# Nanobody replacements against Pseudomonas MipA

Target, the structural protein MipA: MLRSLCLSLTSCCLFLPSDSVHAEDWRYSLRAGAASVPRYSGSDERVVAPLLDGEIVSPYGFFLDSEKGLGWAFDEDDFGLSVYIGASDTRKDRKTGFKGSDDLNGMGSIKSRPVLGLDGTYHMGPIILGASYEHALEEDDEAHDTGSAWNRLKLSISAPFYEGDYGKVVGGLNSQFGDSNYMRTWYGVSAGQASRSQFRAYDTKGGLVSRGADLTWSLPINDHWSVSTVLAVQYLGKEAADSPIVEQRMQTSVAGQVVYNF

Starting nanobody, numbered sequentially along the chain: QVQLVESGGGSVQAGGSLRLSCAASGSTGGIYRMGWYRQAPGKQRELVAAISRSGRIKYADFVKGRFTISRDNAKNTVYLQMNSLKPEDTAVYYCKAKSNISLSRPNIFDYWGQGTQVTVSS

Structure prediction before any mutation:
């Protein structure tokens, strides 16, 4: 859940190109804050969870990020590209700290998997087009009935609505798609899961996961500190929303963070 | 916060030259592109030239080899050498810096200078 919010923030805020540079500057940042999010995608239960993240950026375009993992970014004028190796989100089948829901009892938990990611951006004046692709590796998952590799794609369009003395406000729209394994993993209910849980069996096919909108406010305070707030809404697509685990089709999130740049 | 200070503007006869400078201060580690924009009275602000931290350069079509942008990363300063100036180059010239501290998480800020007047007399 926290990773899903952080991934959403990353996607909504657009991956922007970074230039290859002189080998002078390694950059470091820490982020801390809190988010109010659904306990899982489709839940009507909310949780306030802490956010704590960090990033190291090399002068050669490599980055190490606590949420996205290890990657490399390439920029030129209007086009940006990044590749990364990271880990997927999780879902607990019981309420555990800031994750999961007792509504999911018997479903088995979804473990984090290695993912390969590819992000692209294109700037059309103030408008930014984005595409983000992730491939999650196969896993033998004794706690969840499906361990098949899955793929997801996010397409986005964003633009700044304000930039001035009070910071910057960027608004965006997105559509997210998953293959059949993705949809089955996050929204399906296998026969085994149905026998162990309160839910009826539900098979699904690949397609639209959700459509969403987001609004991000960012304000640099001084040479080191900045703050940001994100509001996000995701409206689950029909295949996801028809899942018996989905209690609420409209999924909303709000997060606030302070950022320290060394 | 990034502060941009322009210098080098002024008046010159057609065919003359000027050199604009823009020095960045504050939290400059995230600056990945600096450049110059201009705005003539009654016109939209338009790109003149931009240079990335790696040295990649973009010029507007109207420059036609007359202007040269360069930078000194150690001083966080960008320069615009303007040669063969024409009266239609008369405008306020603004320095712009784009800053992004994070590669994995977009957080782009645009910073502008106050502008410096360039006037080219016929």
């Amino acid at each position: 859940m926290l990773r899903s919010l952080c991934l959403s923030l990353t996607s909504c805020c657009l991956f922007l190109p970074s230039d290859s540079v002189h080998a002078e500057d390694w950059r470091y940042s820490l982020r801390a804050g809190a988010a109010s999010v659904p306990r899982y995608s489709g839940s009507d239960e909310r949780v306030v969870a802490p956010l704590l993240d960090g990033e190291i950026v090399s002068p050669y375009g490599f980055f190490l990020d606590s949420e996205k993992g290890l990657g490399w970014a390439f920029d030129e004028d209007d086009f940006g590209l990044s590749v990364y190796i990271g880990a997927s989100d999780t879902r607990k089948d019981r309420k555990t700290g800031f994750k999961g829901s007792d509504d999911l009892n018997g479903m088995g938990s979804i473990k984090s998997r290695p993912v390969l990611g590819l992000d692209g951006t294109y700037h059309m004046g103030p408008i930014i087009l984005g595409a983000s692709y992730e491939h999650a590796l196969e896993e033998d998952d004794e706690a969840h009935d499906t361990g098949s590799a899955w793929n997801r794609l996010k397409l986005s369009i964003s633009a700044p609505f304000y930039e001035g003395d009070y910071g910057k406000v960027v608004g965006g729209l997105n559509s997210q798609f998953g293959d059949s394994n993705y949809m089955r993993t996050w929204y399906g209910v296998s026969a085994g899961q149905a026998s162990r849980s309160q839910f009826r069996a539900y098979d699904t096919k690949g397609g639209l996961v959700s459509r969403g909108a987001d609004l991000t406010w960012s304000l640099p305070i001084n040479d080191h500190w900045s703050v940001s707030t994100v509001l996000a809404v995701q409206y689950l697509g029909k295949e996801a929303a028809d899942s018996p685990i989905v209690e609420q089709r409209m999924q909303t999130s709000v997060a606030g963070q302070v950022v320290y740049n060394f | 916060q990034v502060q941009l200070v322009e210098s080098g503007g002024g008046s010159v006869q057609a065919g003359g030259s000027l050199r604009l400078s823009c020095a960045a201060s504050g939290s400059t580690g995230g600056i990945y592109r600096m450049g110059w924009y201009r705005q003539a009275p009654g016109k939209q602000r338009e790109l003149v030239a931009a240079i990335s931290r790696s040295g990649r350069i973009k010029y507007a079509d109207f420059v036609k080899g007359r202007f040269t942008i360069s930078r000194d990363n150690a001083k966080n300063t960008v320069y615009l050498q303007m040669n063969s100036l024409k009266p239609e180059d008369t405008a306020v010239y603004y320095c712009k810096a784009k800053s992004n501290i994070s590669l994995s998480r977009p957080n782009i800020f645009d910073y502008w200078g106050q502008g410096t007047q360039v006037t080219v007399s016929s």

All structures and binding outcomes here are computed predictions, not measurements.

## Tyr32→Asn, Arg56→Phe, Ser102→Phe

Q: Is binding predicted to be tighter or looser after these nanobody replacements?

A: Far looser than the start, with no reliable pose. Originally, Arg56 rests against target Glu76, Ser102 hydrogen-bonds to target Glu55, and Tyr32 has no lasting contact. Phenylalanine cannot make Ser102's bond, one possible cause among three changes.

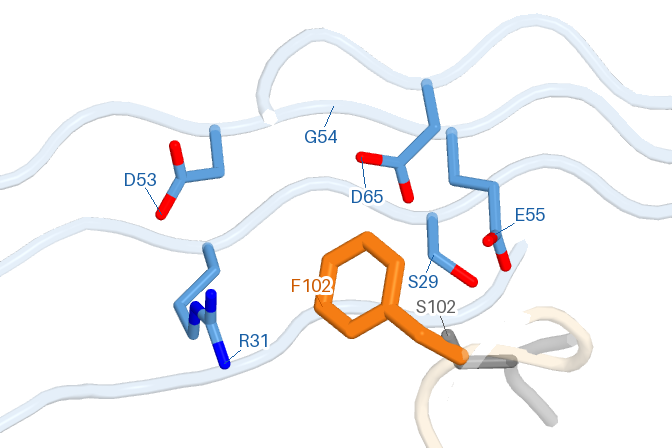
Ser102→Phe near target Arg31 and Glu55, with the old side chain gray, the new orange and target residues blue. Here and below, any dashes link polar atoms that lie close in one sampled model; a bond that most other predictions lack is treated as absent in the text.

## Ser52→Leu, Ser54→Thr

Q: Would this pair be a predicted gain or loss for binding?

A: Neither one. These CDR2 positions make no consistent target contact before or after, and the starting design stays.

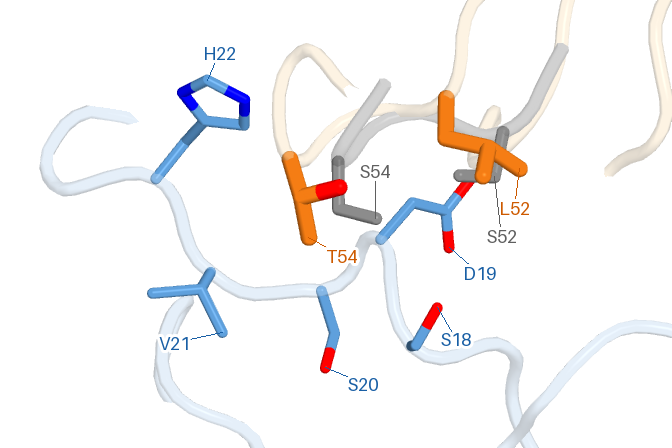
Ser52→Leu and Ser54→Thr with target Ser18 through His22.

## Ser54→Phe, Asn107→Val, Phe109→Trp

Q: Would this mutant be expected to bind weaker or stronger than the best design so far?

A: Stronger, most likely, so all three are kept. Phe54 reaches target Tyr60. In CDR3, Val107 gives up a hydrogen bond to target Ser218, while Trp109 retains target Lys168 and Pro220 and adds Glu163, Gly167 and Ser218. Broader aromatic packing may outweigh the lost bond.

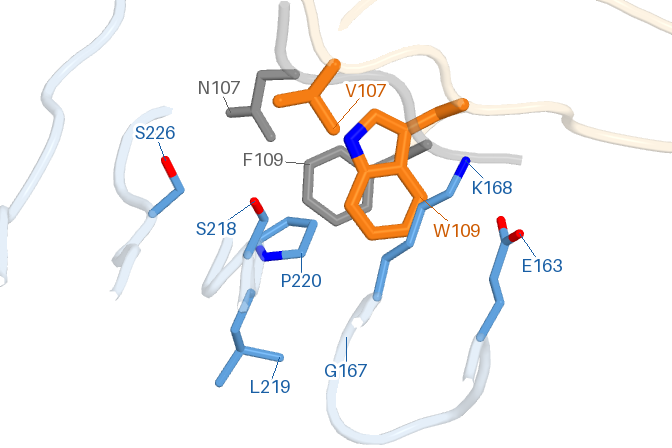
Phe109→Trp and Asn107→Val beside target Lys168, Ser218 and Pro220.

## Gly29→Leu, Gly30→Ile, Lys98→Arg

Q: Do these replacements improve or worsen predicted binding?

A: They worsen it greatly, leaving no dependable pose. In CDR1, Gly29's backbone had bonded to target Arg27, which Gly30 grazed; Lys98 had no steady partner. Added bulk may distort the loop.

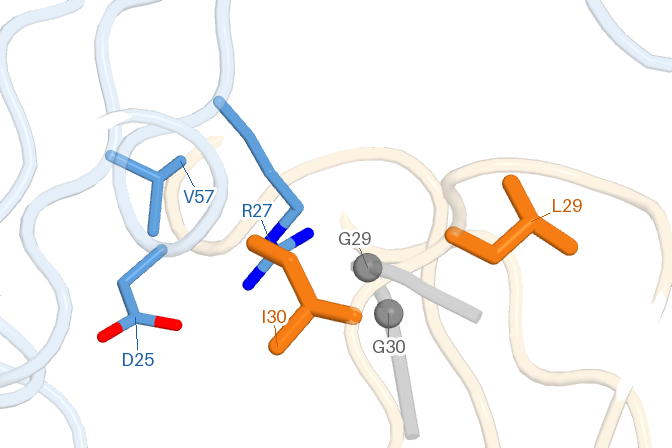
Gly29→Leu and Gly30→Ile, overlaid on the earlier pose, near target Asp25 and Arg27.

## Gly30→Ile, Lys98→Arg

Q: With Gly29 left alone, is this a stronger or weaker candidate?

A: Much weaker than the best design so far, the prediction suggests, again without a trustworthy pose. Such a drop therefore does not require Leu29.

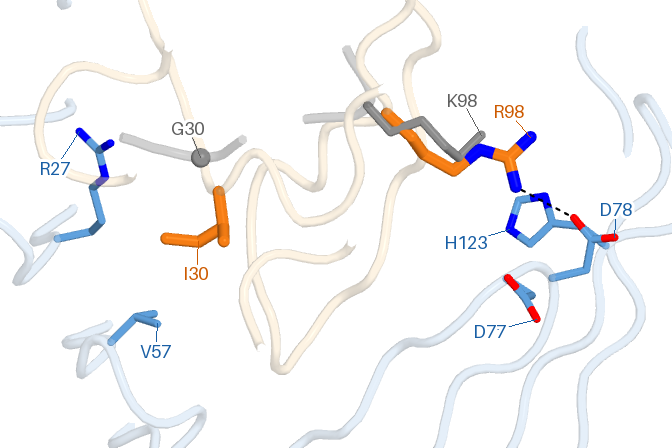
Gly30→Ile and Lys98→Arg with target Arg27, Asp77 and Asp78.

## Lys98→Arg, Ile101→Leu

Q: Tighter or looser modelled binding after this pair?

A: Neither, really, and it is not kept. Arg98 gains a salt bridge to target Asp78, and Leu101 preserves the backbone bond to target Arg27. Arg98 being tolerated points to Ile30 in the previous two mutants, perhaps because that position needs glycine's smallness or flexibility.

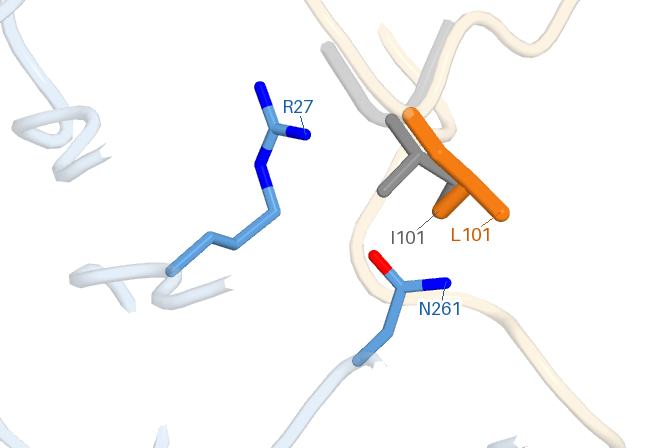
Ile101→Leu beside target Arg27 and Asn261.

## Arg56→Tyr, Arg105→Trp

Q: Would these aromatics be a gain or a loss for predicted binding?

A: A large loss, with no credible pose. Arg56 had a salt bridge to target Glu76, and Arg105 to target Asp53, Asp65 and Glu67. Removing them together may be costly, but neither replacement is tested alone.

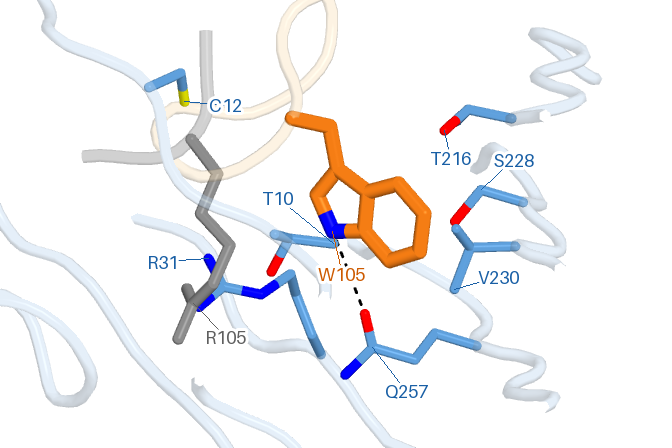
Arg105→Trp with target Arg31, Ser228 and Gln257.

## Ile101→Leu, Ser104→Asp

Q: Should we expect this mutant to bind weaker or stronger?

A: Far weaker, most likely; its placement is uncertain. Ser104 had hydrogen-bonded to target Glu55, Asp65 and Lys68. Since Leu101 was tolerated earlier, suspicion falls on aspartate, whose negative charge would face two acids.

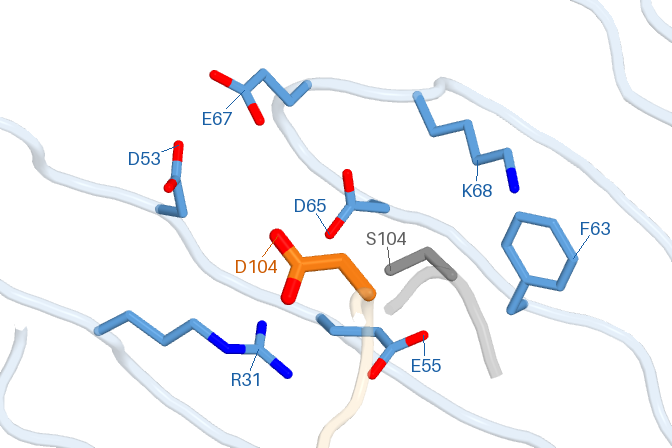
Ser104→Asp, overlaid on the earlier pose, among target Glu55, Asp65 and Lys68.

## Arg33→Val, Ile57→Thr, Ile101→Leu, Arg105→Trp

Q: Can you tell whether this set improves or worsens modelled binding?

A: It improves it, and all four carry forward. Trp105 exchanges arginine's salt bridges for packing on target Ser228, Val230, Ala255 and Gln257, a less charged surface that plausibly suits its ring. Val33 loses the bridge to target Asp77 but packs there and on Glu76. Leu101 adds target Asn261; Thr57 makes no steady contact. Evidently Arg105's bridges are dispensable in this combination.

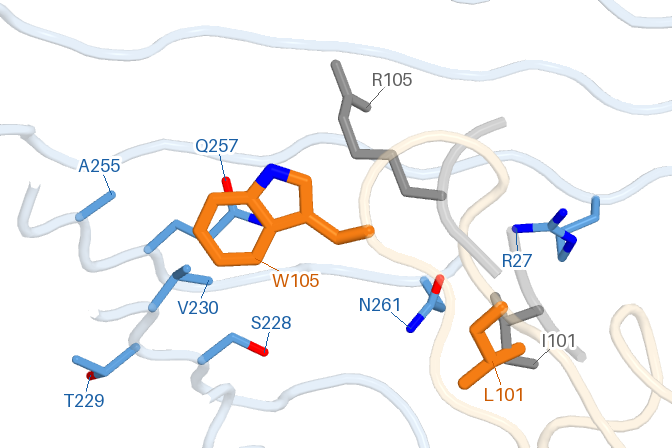
Arg105→Trp and Ile101→Leu with target Arg27, Ser228, Val230 and Gln257.

## Ser27→Ala, Phe54→Leu, Ser104→Gln

Q: Would this mutant be a stronger or weaker candidate for binding?

A: Weaker, by prediction. Ala27 lacks the hydroxyl that bonded to target Asp223's backbone, and Leu101 loses its bond to target Arg27. Leu54 still touches target Tyr60 and Phe74, while Gln104 keeps a bond to target Asp65 and adds Arg31 and Ser66. Extra hydrogen bonds guarantee nothing.

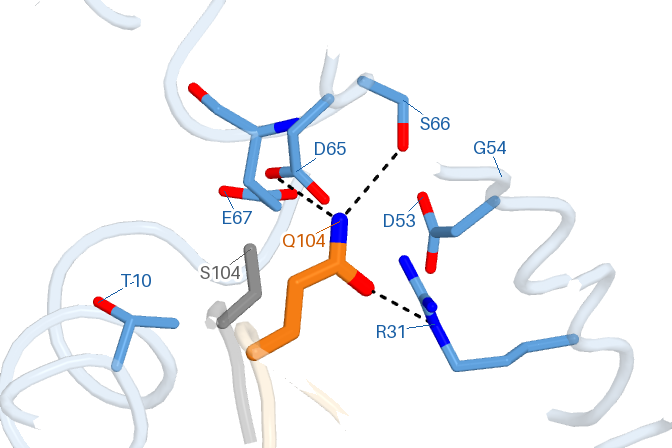
Ser104→Gln beside target Arg31, Asp65 and Ser66.

## Gly29→Arg, Arg56→Phe, Leu103→Met

Q: Is binding computed to be tighter or looser after these three?

A: Tighter, and they are kept. Arg29 reaches the backbone of target Trp26 and Phe262. Phe56 sheds salt bridges to target Glu76 and Asp78, packing on Phe74 and Glu76. Flexible Met103 retains target Glu55 and Phe63 and adds Ala73. Any could contribute, and neither Gly29 nor Arg56 appears essential.

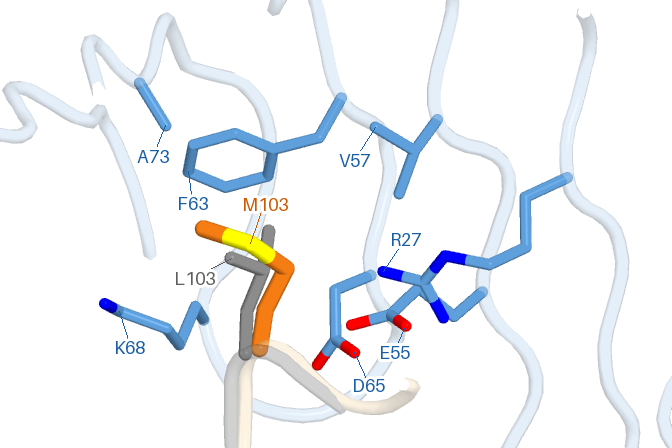
Leu103→Met among target Glu55, Phe63 and Ala73.

## Lys98→Arg, Ile108→Val

Q: A gain or a loss for predicted binding?

A: A gain, so both stay. Arg98 still bonds to target Asp77's backbone, moves the salt bridge from Asp77 to Asp78, and touches His123. Val108 keeps its backbone bond to target Lys168 and newly packs on His123 and Ile128. Arg98 appeared in a neutral mutant earlier, so Val108 or the changed surroundings may matter.

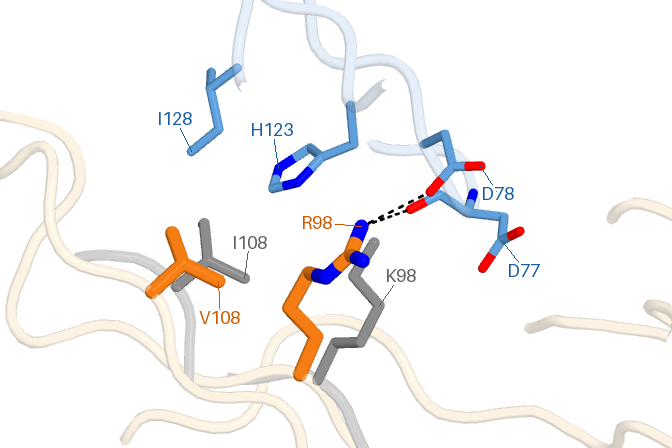
Lys98→Arg and Ile108→Val with target Asp77, Asp78, His123 and Ile128.

## Gly26→His, Trp105→Ser, Val108→Lys

Q: Would this mutant be predicted to bind weaker or stronger?

A: Weaker, most likely. Ser105 loses tryptophan's packing on target Arg31, Ser228 and Gln257, and charged Lys108 loses hydrophobic target Ile128. His26 finds no stable partner, while Ser27's bonds to target Asp223 disappear. Reduced packing is a plausible cause.

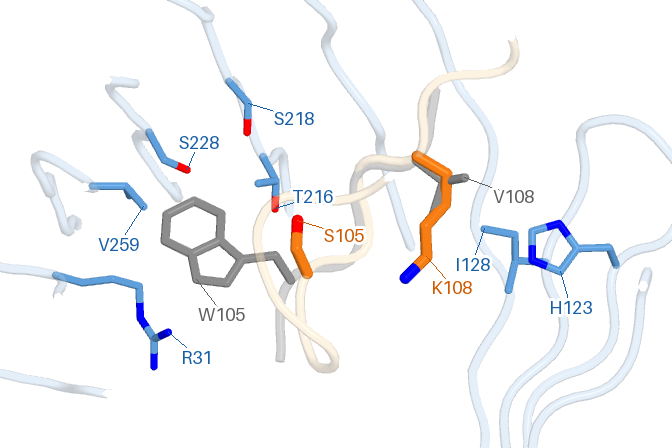
Val108→Lys and Trp105→Ser with target Arg31, Ile128 and Ser228.

## Gly26→Ile, Ser102→Asn

Q: Does this pair improve or worsen expected binding?

A: It worsens it. Asn102 merely rests against target Arg31, where serine hydrogen-bonded. Ile26, like glycine, only brushes target Asp223, but Ser27 again loses its bonds there, suggesting that a side chain at 26 disturbs CDR1.

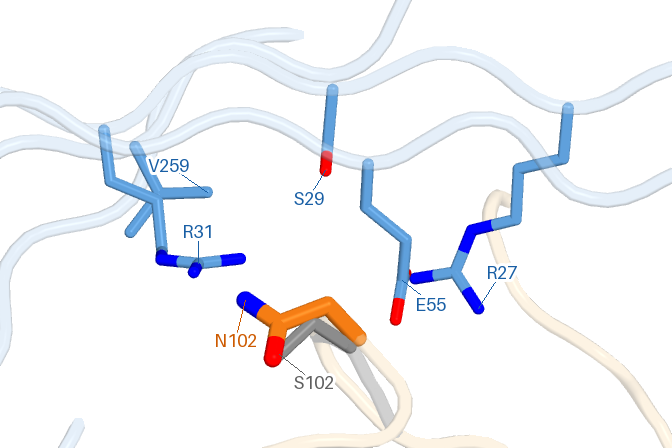
Ser102→Asn near target Arg31 and Glu55.

## What the predictions favor against MipA

The best design overall is the Lys98→Arg, Ile108→Val mutant, predicted to bind far better than the start, with a confidently modelled interface.

Final sequence: QVQLVESGGGSVQAGGSLRLSCAASGSTRGIYVMGWYRQAPGKQRELVAAISRFGFTKYADFVKGRFTISRDNAKNTVYLQMNSLKPEDTAVYYCKARSNLSMSWPVVWDYWGQGTQVTVSS

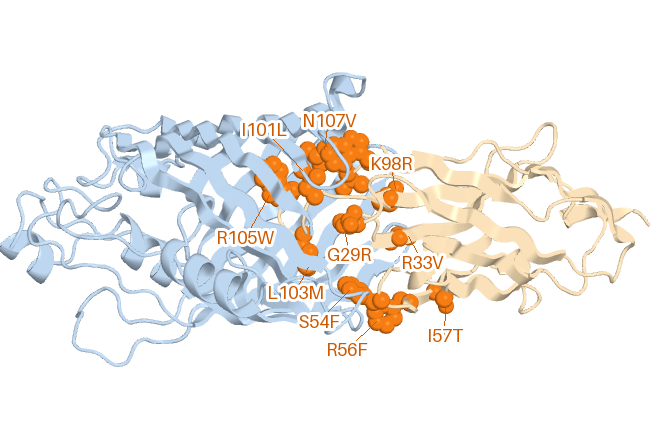
The final complex, target pale blue and binder pale orange, with side chains changed from the start as orange spheres.

The predictions favor hydrophobic CDR3 packing across MipA's strands: Met103 on target Phe63, Trp105 on Ser228 and Gln257, Val107 on Val170, Val108 on Ile128, and Trp109 on Lys168 and Pro220. In CDR2, they favor aromatic Phe54 and Phe56 against target Tyr60 and Phe74.

Polar contacts complete the interface. The nanobody's small Ser27, Ser102 and Ser104 bond to target Asp223, Arg31 and Asp65, respectively, while its long Arg29 and Arg98 reach target Phe262's backbone and Asp78.

The predictions argue against bulk at nanobody positions 26 and 30, an acid at 104, replacing those serines, serine at 105 and lysine at 108. Because replacements came in groups, these preferences remain inferences.